User: The target is the flagellar FliJ protein of Syntrophobotulus glycolicus: MIFQFRLETSLRISKQMMEAAQGVLAEAIRELQKLSEKKSIVNNQYIEVIERQKKACLREPHQLNDWQRFSSRQKKQLDELETLEKEQEITVAKQREEVIRLRVEHEKYNKLKEKQYQAFLREELRKEQKVIDEISQRSAGIKVREVLS

The starting design is a 71-residue minibinder: SEEDDRFVLDLLYKLVRIMFPKASEEEIDRLVDKLMAEAREVMEREPLDDDELIDLAVALVKRAYREAKAQ

Predicted starting complex, target first:
């Protein structure tokens, strides 16, 4: 007898949904990593521009407007990256919750399938023992006929 | 068949919502309508069992996801 799980289609759908969500999470994490790397680079550039602006204030005042424009542009870019990073952190957290929800749903089907498979195996063993018992009764009957012969 | 169309349509909505979590309901409807039209073309050529219908829906949504990312 071949084991058939009545909810096999639901199990496969739940697996596909879980795997799809895992892929979206992995991509969201990669995007967060890219934002963090870009922010680090821009932060280092901003620090350097601020130091040069301080020196221009004291030594080359005719260049101060140019350095102030650079500093303002770099600060704006850094602020934008910080906002994007925080938004992406929220996205990653929400997507992790979604993966957990779908994993729990998929595991419910896995556990149900295992439970039904074990019940199937117990029934197959019961049927096998019944056949073994019938064979033993036939062997005992054969011995009786041989003795009486 | 109408049962197969309903099965695929429901699955497309579920997968698109997962793969495009920021999409509006209008964007989801447009994408699902497009993918359902493509699914019907495949389903008209040959009968598909439930596993094949699942594979078809997954393939269509994954392709749409890759195309959206390439832009």
């Amino acid at each position: 007898m071949i084991f058939q799980f009545r909810l096999e289609t639901s199990l496969r759908i739940s697996k596909q949904m879980m795997e799809a969500a895992q892929g979206v999470l992995a991509e969201a994490i990669r995007e967060l990593q890219k934002l963090s790397e870009k922010k680090s680079i821009v932060n280092n550039q901003y620090i350097e521009v601020i130091e040069r602006q301080k020196k221009a204030c004291l030594r080359e005042p005719h260049q101060l407007n140019d350095w102030q424009r650079f500093s303002s542009r770099q600060k704006k870019q850094l602020d934008e990256l910080e906002t994007l990073e925080k938004e992406q952190e929220i996205t990653v957290a929400k997507q992790r919750e979604e993966v957990i929800r779908l994993r729990v749903e998929h595991e419910k089907y896995n556990k149900l399938k295992e439970k039904q498979y074990q019940a199937f195996l117990r029934e197959e063993l019961r049927k096998e023992q019944k056949v073994i018992d019938e064979i033993s009764q036939r062997s005992a009957g054969i011995k009786v006929r041989e003795v009486l012969s | 068949s109408e049962e197969d169309d309903r099965f695929v349509l429901d699955l497309l909505y579920k997968l698109v919502r997962i793969m495009f979590p920021k999409a509006s309901e209008e964007e989801i409807d447009r994408l699902v309508d497009k993918l359902m039209a493509e699914a019907r073309e495949v389903m008209e050529r040959e009968p598909l069992d439930d596993d094949e219908l699942i594979d078809l829906a997954v393939a269509l949504v994954k392709r749409a996801y890759r195309e959206a990312k390439a832009q």

Where does it sit?

Model: It lies along a helical face of the target. All structures here are predictions, and every verdict on binding is computed from them rather than measured.

In binder helix 1, F7 rests against target T9 and I13, L11 against target I13, and K14 and L15 against target M17. Binder I18 nestles among target M17, A20, A21 and L102, while binder M19 meets target A20 and V24. In the binder's adjoining loop, P21 also meets target V24.

In binder helix 3, I54 contacts target I13 and V58 contacts target Q16. Salt bridges join binder D51 to target R12 and binder K69 to target E27.

User: What happens if the first step changes the binder by D51->E and K69->N?

Model: The modelled interaction gets much weaker. No reliable pose emerges, so the new contacts are unknown. Glutamate keeps the negative charge facing target R12 but reaches farther, while the short, neutral asparagine cannot form a salt bridge with target E27. Either change could be responsible, and the starting design remains the baseline.

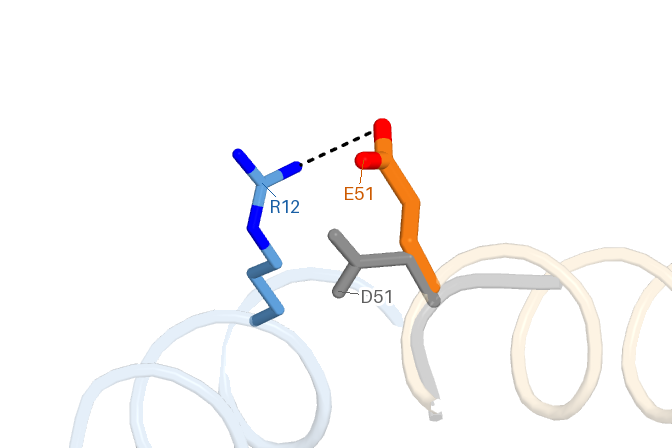
Binder D51->E is shown beside target R12, with the old side chain gray, the new one orange and the target blue. Dashes in these pictures mark polar contacts in a single prediction; the text follows the consensus of the predictions, so the two can differ.

User: What about I18->F with V58->S?

Model: That pair is predicted to be very harmful, leaving no dependable placement. A rigid phenyl ring may not fit where isoleucine sits among target M17, A20, A21 and L102. Serine also offers less nonpolar surface than valine to lay against target Q16.

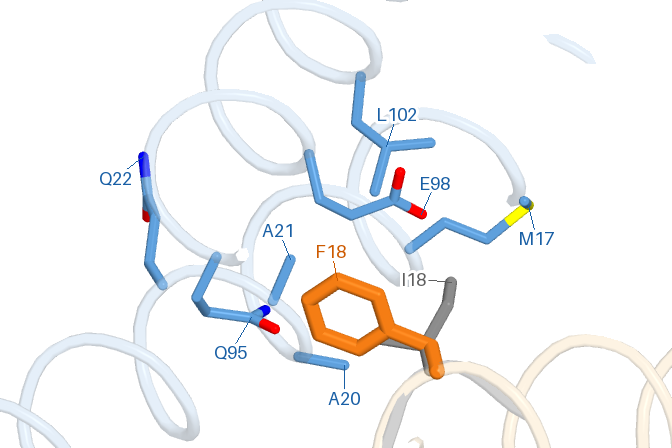
Binder I18->F is overlaid on the baseline pose among target M17, A20, A21, Q22, Q95, E98 and L102.

User: And I18->M with D50->T?

Model: The design ranks far worse, and its pose is uncertain. Methionine is hydrophobic too, but lacks isoleucine's compact, branched shape, which may matter beside target A20 and A21. Binder D50 only grazes target T9, yet an effect of its replacement on helix 3 cannot be excluded.

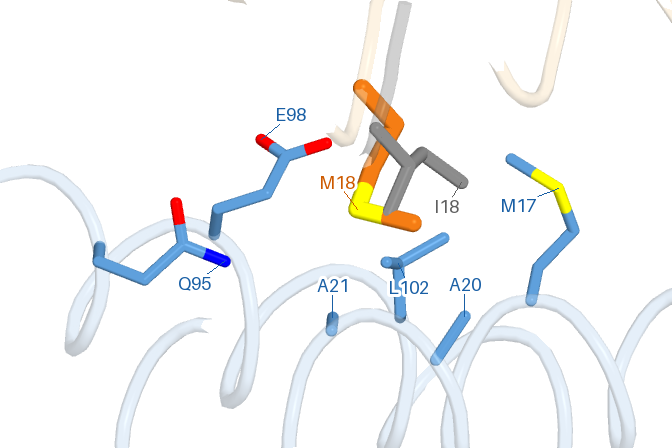
Binder I18->M appears with target M17, A20, A21, Q95, E98 and L102.

User: How do M19->F and Y65->L fare?

Model: By the model, this variant is much less likely to bind, and it has no convincing pose. Binder M19 lies against target A20 and V24, where a stiff ring may fit less easily. Binder Y65, in helix 3, only brushes target V24 and E27, but this step cannot separate the two effects.

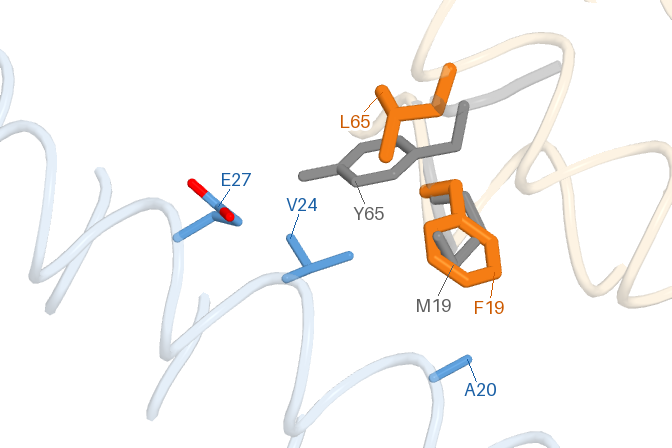
Binder M19->F and Y65->L are shown with target A20, V24 and E27.

User: Suppose I18->Q, D51->E, I54->M and V58->A come together.

Model: They are predicted to be severely damaging, with no trustworthy arrangement of the complex. Glutamine brings a polar amide to the nonpolar patch around target M17 and L102, probably a poor trade. The other changes reshape the helix 3 side chains facing target R12, I13 and Q16, so the cause may be shared.

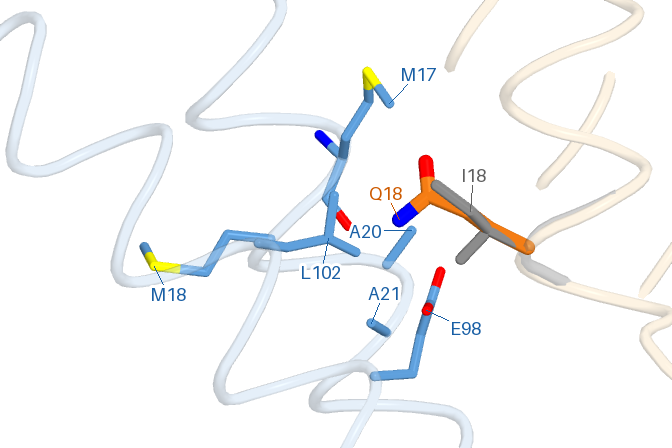
Binder I18->Q is laid onto the baseline pose near target M17, M18, A20, A21, E98 and L102.

User: What do E25->Q and D49->T do?

Model: The modelled interaction gets much stronger, and both changes enter the baseline. Binder position 25 is in helix 2 and position 49 is in the loop before helix 3. Neither holds a steady contact with the target before or after, so direct contacts do not explain the gain. Removing negative charges from an acidic binder might ease repulsion within its fold.

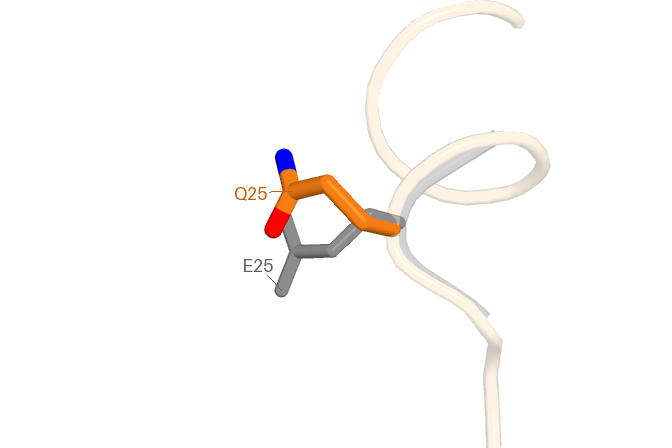
Binder E25->Q is shown with no target residue near enough to draw.

User: From that baseline, what about I18->M and P21->G?

Model: The result ranks far worse and cannot be placed with confidence. Methionine again replaces the isoleucine lodged between target M17 and L102, adding to the suspicion that shape matters there. Binder P21 only skims target V24 and Q95 in this baseline, but glycine could loosen its loop.

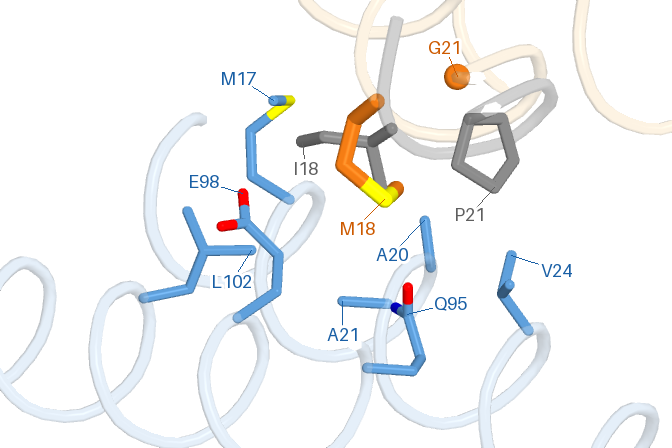
Binder I18->M and P21->G appear with target M17, A20, A21, V24, Q95, E98 and L102.

User: How about L11->P, L15->N, D51->L and Y65->M?

Model: This set is predicted to be highly harmful, and no clear pose results. In the baseline, these binder positions meet target I13, M17, R12 and V24, respectively. Proline may disrupt helix 1, asparagine puts a polar group by the target's methionine, leucine removes the charge facing its arginine, and the tyrosine ring is gone. Any of these could contribute.

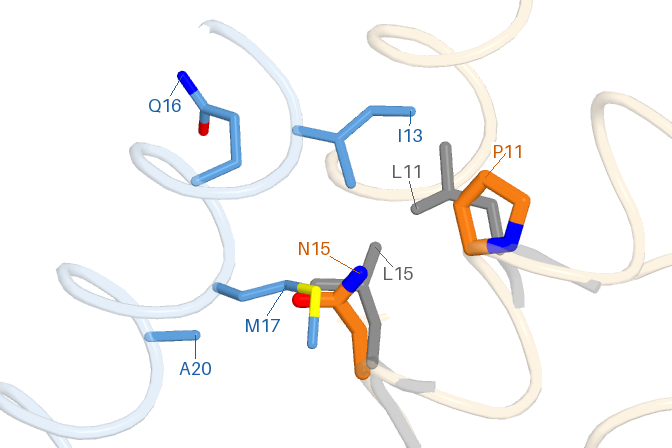
Binder L15->N and L11->P are overlaid on the baseline pose with target I13, Q16, M17 and A20.

User: And L11->P paired with K69->E?

Model: The modelled interaction becomes far weaker. Binder position 11 loses its hold on target I13, and the salt bridge to target E27 gives way to like charges at close range. Binder F7 also stops pressing against target I13, as does binder D51 against target R12. A distorted helix and charge repulsion are both plausible causes.

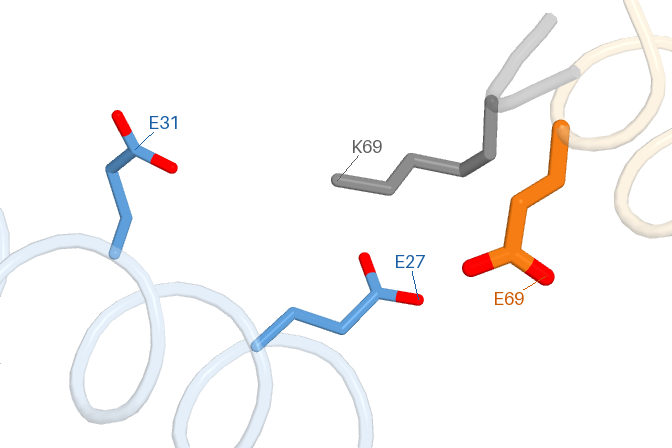
Binder K69->E is shown near target E27 and E31.

User: What comes of F7->W, K14->T, K22->L and V58->L?

Model: Binding becomes much less likely, by the model, and the placement is unresolved. Tryptophan adds bulk by target T9 and I13, as leucine does by target Q16. Threonine lacks the long chain that binder K14 lays against target M17. The binder's loop residue K22 only brushes target T91. Crowding or lost packing could explain the drop.

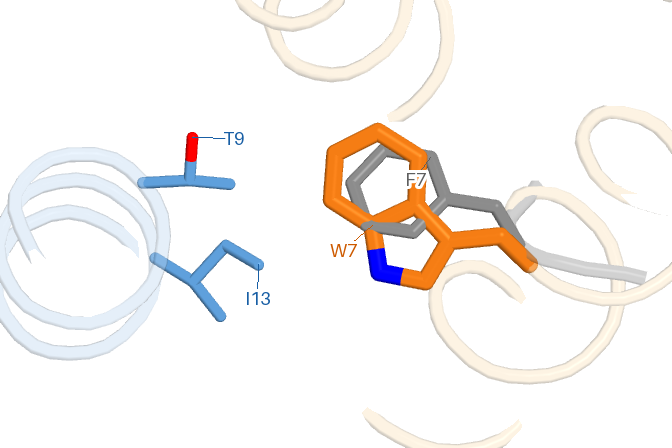
Binder F7->W is superimposed on the baseline pose beside target T9 and I13.

User: What if the step is I54->Q with V58->P?

Model: It ranks far worse. Binder I54 rests against target R12 and I13, whereas the glutamine contacts target T9 and hydrogen-bonds to it. The proline still meets target Q16, which gains a hydrogen bond from binder D55. These new bonds apparently cannot make up for lost hydrophobic packing, proline strain in helix 3, or both.

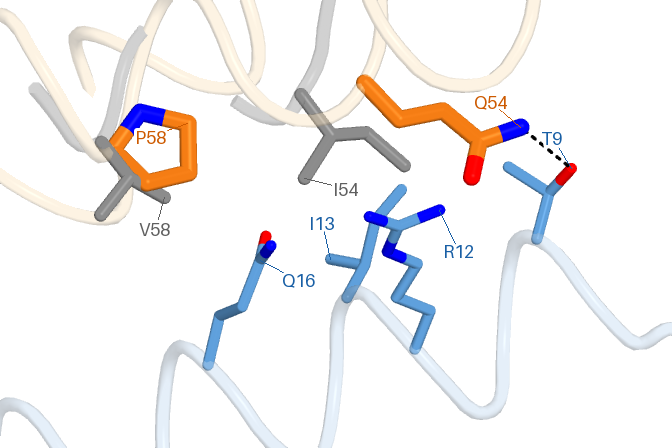
Binder I54->Q and V58->P appear with target T9, R12, I13 and Q16.

User: How does the design respond to P21->V and K22->L?

Model: The modelled interaction gets weaker. Before and after, binder position 21 lightly touches target V24 and Q95, and binder position 22 grazes target T91. The contacts therefore offer no explanation, though the loop may benefit from proline's rigidity or lysine's compatibility with water.

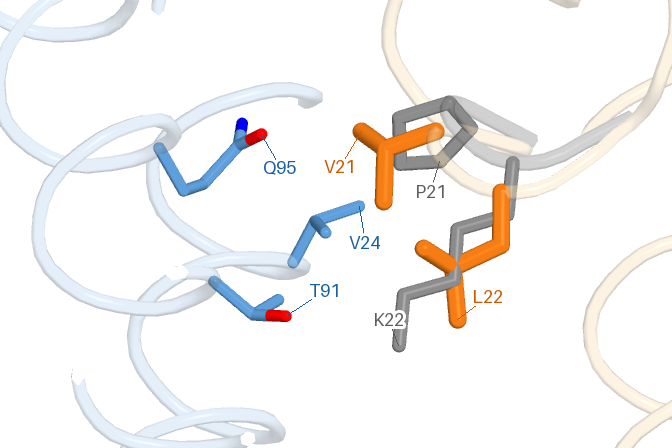
Binder P21->V and K22->L are shown with target V24, T91 and Q95.

User: What about F7->E, P21->M, D51->Q and Y65->Q?

Model: Together they are predicted to be very damaging, and the binder finds no reliable position. The aromatic rings that cover target T9, I13 and V24 become charged or polar side chains, which probably suit those surfaces less well. The loop proline and the charge facing target R12 also go, so no single change can be blamed.

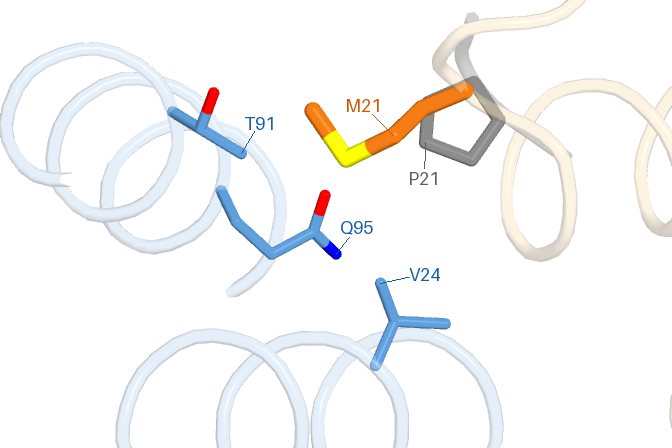
Binder P21->M is drawn beside target V24, T91 and Q95.

User: And D51->E with V58->N?

Model: This variant ranks far worse, without a credible pose. Asparagine is more polar than the valine lying against target Q16, and glutamate may be too long beside target R12. Each design with D51->E so far has fared poorly, but always alongside other changes.

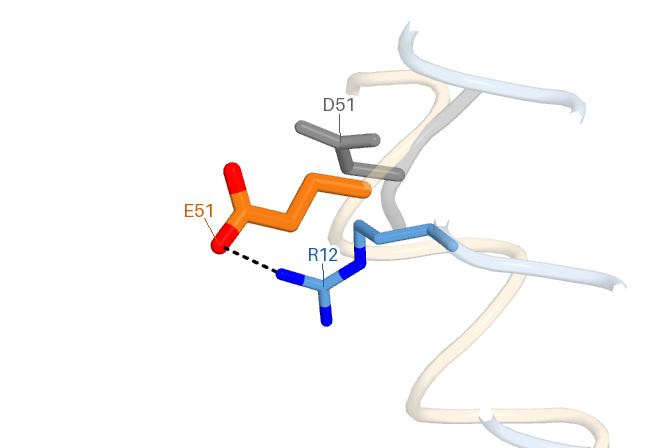
Binder D51->E is drawn next to target R12.

User: What follows from K14->R, E44->D, D50->N and Y65->R?

Model: The combination is predicted to be helpful, and all four changes join the baseline. Binder position 65 trades packing against target V24 for a salt bridge with target E27, which binder K69 also engages. That pairing is a plausible source of the gain, though it is not isolated. Binder R14 keeps the contact with target M17, binder N50 still grazes target T9, and binder position 44, in helix 2, still has no lasting contact.

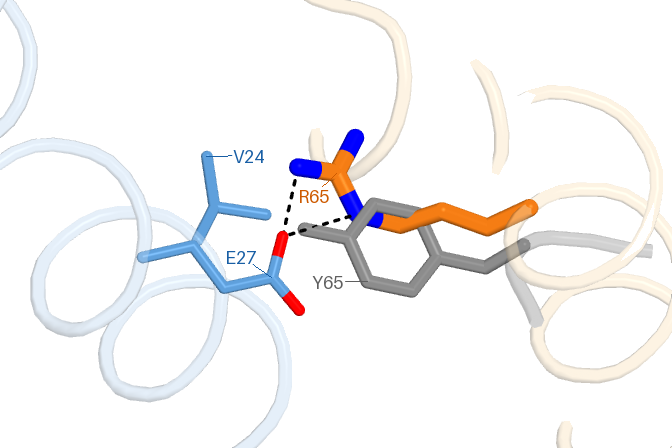
Binder Y65->R appears with target V24 and E27.

User: On that baseline, how do F7->Y, L11->A, P21->N and R65->S fare?

Model: They make the modelled interaction much weaker. The tyrosine keeps target T9 but loses target I13, which the alanine still meets with a smaller side chain. Serine gives up the salt bridge to target E27, and binder M19 no longer lies against target V24. The asparagine gains a hydrogen bond to target Q95, apparently too little to offset these losses.

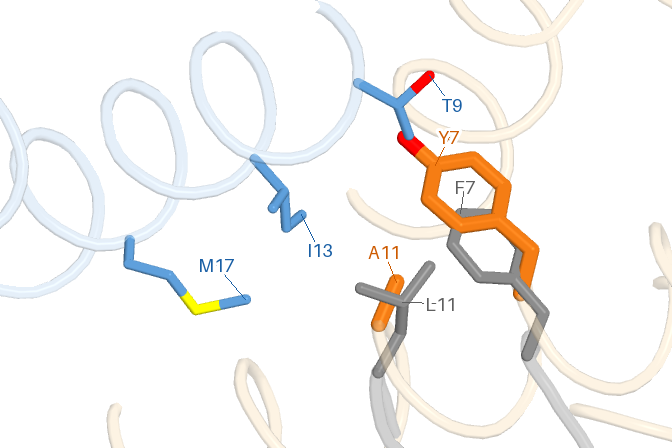
Binder F7->Y and L11->A are shown with target T9, I13 and M17.

User: What about I18->W and K69->H?

Model: By the model, the design is far less likely to bind, and its pose is unsettled. Tryptophan may be too large for the space among target M17, A20, A21 and L102. Histidine, shorter than lysine and mostly neutral, is probably a poorer partner for target E27.

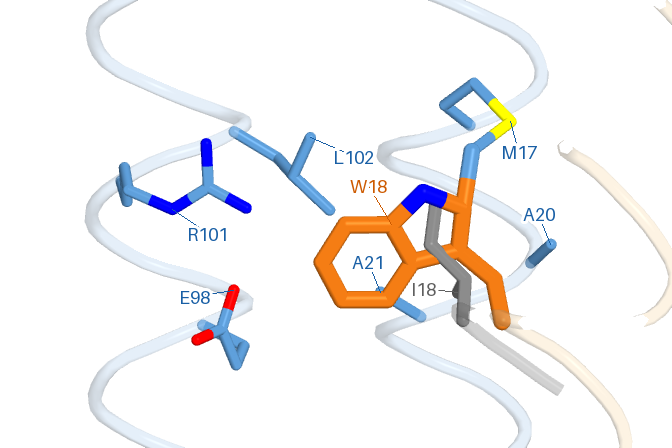
Binder I18->W is drawn among target M17, A20, A21, E98, R101 and L102.

User: And V32->T, T49->S, D51->N and L53->M?

Model: These are predicted to be tolerated, ranking about the same, so the baseline is kept. Binder positions 32 in helix 2, 49 in the loop and 53 in helix 3 have no steady target contact either way. The asparagine still rests against target R12 without the salt bridge. This suggests that charge at binder position 51 is dispensable here, perhaps because binder D55 also pairs with target R12 in the baseline.

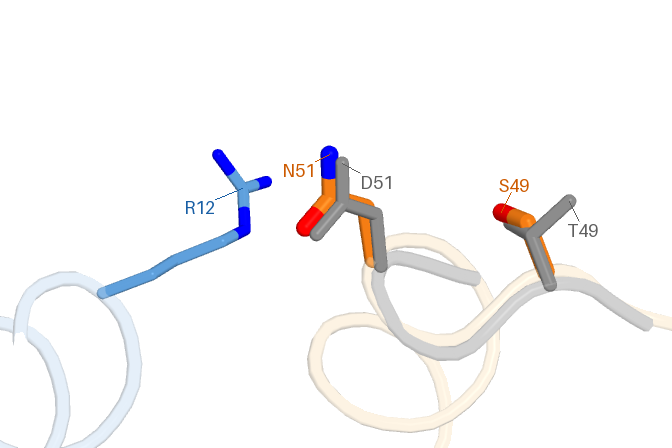
Binder D51->N and T49->S appear with target R12.

User: What happens with M19->L, P21->A, N50->I and R65->E?

Model: The design ranks far worse, with no dependable pose. Glutamate reverses the charge facing target E27, probably turning attraction into repulsion. Leucine and alanine alter the side chains covering target A20 and V24, and isoleucine replaces a polar residue near target T9, so these may contribute too.

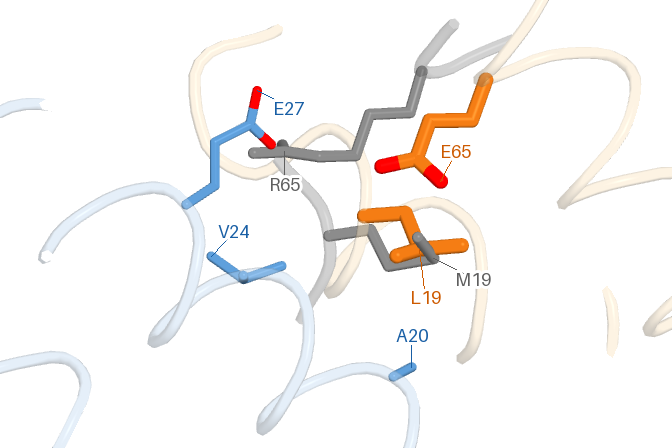
Binder M19->L and R65->E are shown with target A20, V24 and E27.

User: Which design is best overall?

Model: The one carrying K14->R, E25->Q, E44->D, D49->T, D50->N and Y65->R. It ranks far better than the start and has a confidently predicted interface.

Its sequence is: SEEDDRFVLDLLYRLVRIMFPKASQEEIDRLVDKLMAEAREVMDREPLTNDELIDLAVALVKRARREAKAQ

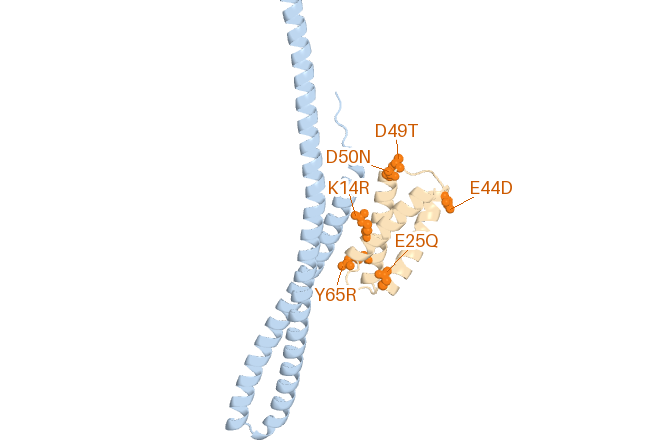
The whole final complex shows the target in pale blue and the binder in pale orange, with side chains that differ from the start as orange spheres.

User: What does this target want from a binder?

Model: The predictions favor a closely fitted hydrophobic face on binder helix 1: F7 and L11 over target I13, L15 and a long lysine or arginine at 14 against target M17, and M19 over target A20 and V24. At its center, binder I18 fits among target M17, A20, A21 and L102. Every design replacing it ranks far worse, although always with other changes present. Proline is favored at binder loop position 21.

On binder helix 3, they favor nonpolar I54 and V58 against target I13 and Q16, and positive R65 and K69 beside target E27. Binder D51 and D55 pair with target R12, with asparagine tolerated at 51. Away from the interface, neutral Q25 and T49 in the binder are favored as a pair.

The predictions disfavor designs with proline in the contacting helices, negative charge facing target E27, or bulkier or more polar replacements on the hydrophobic face, even when new hydrogen bonds appear.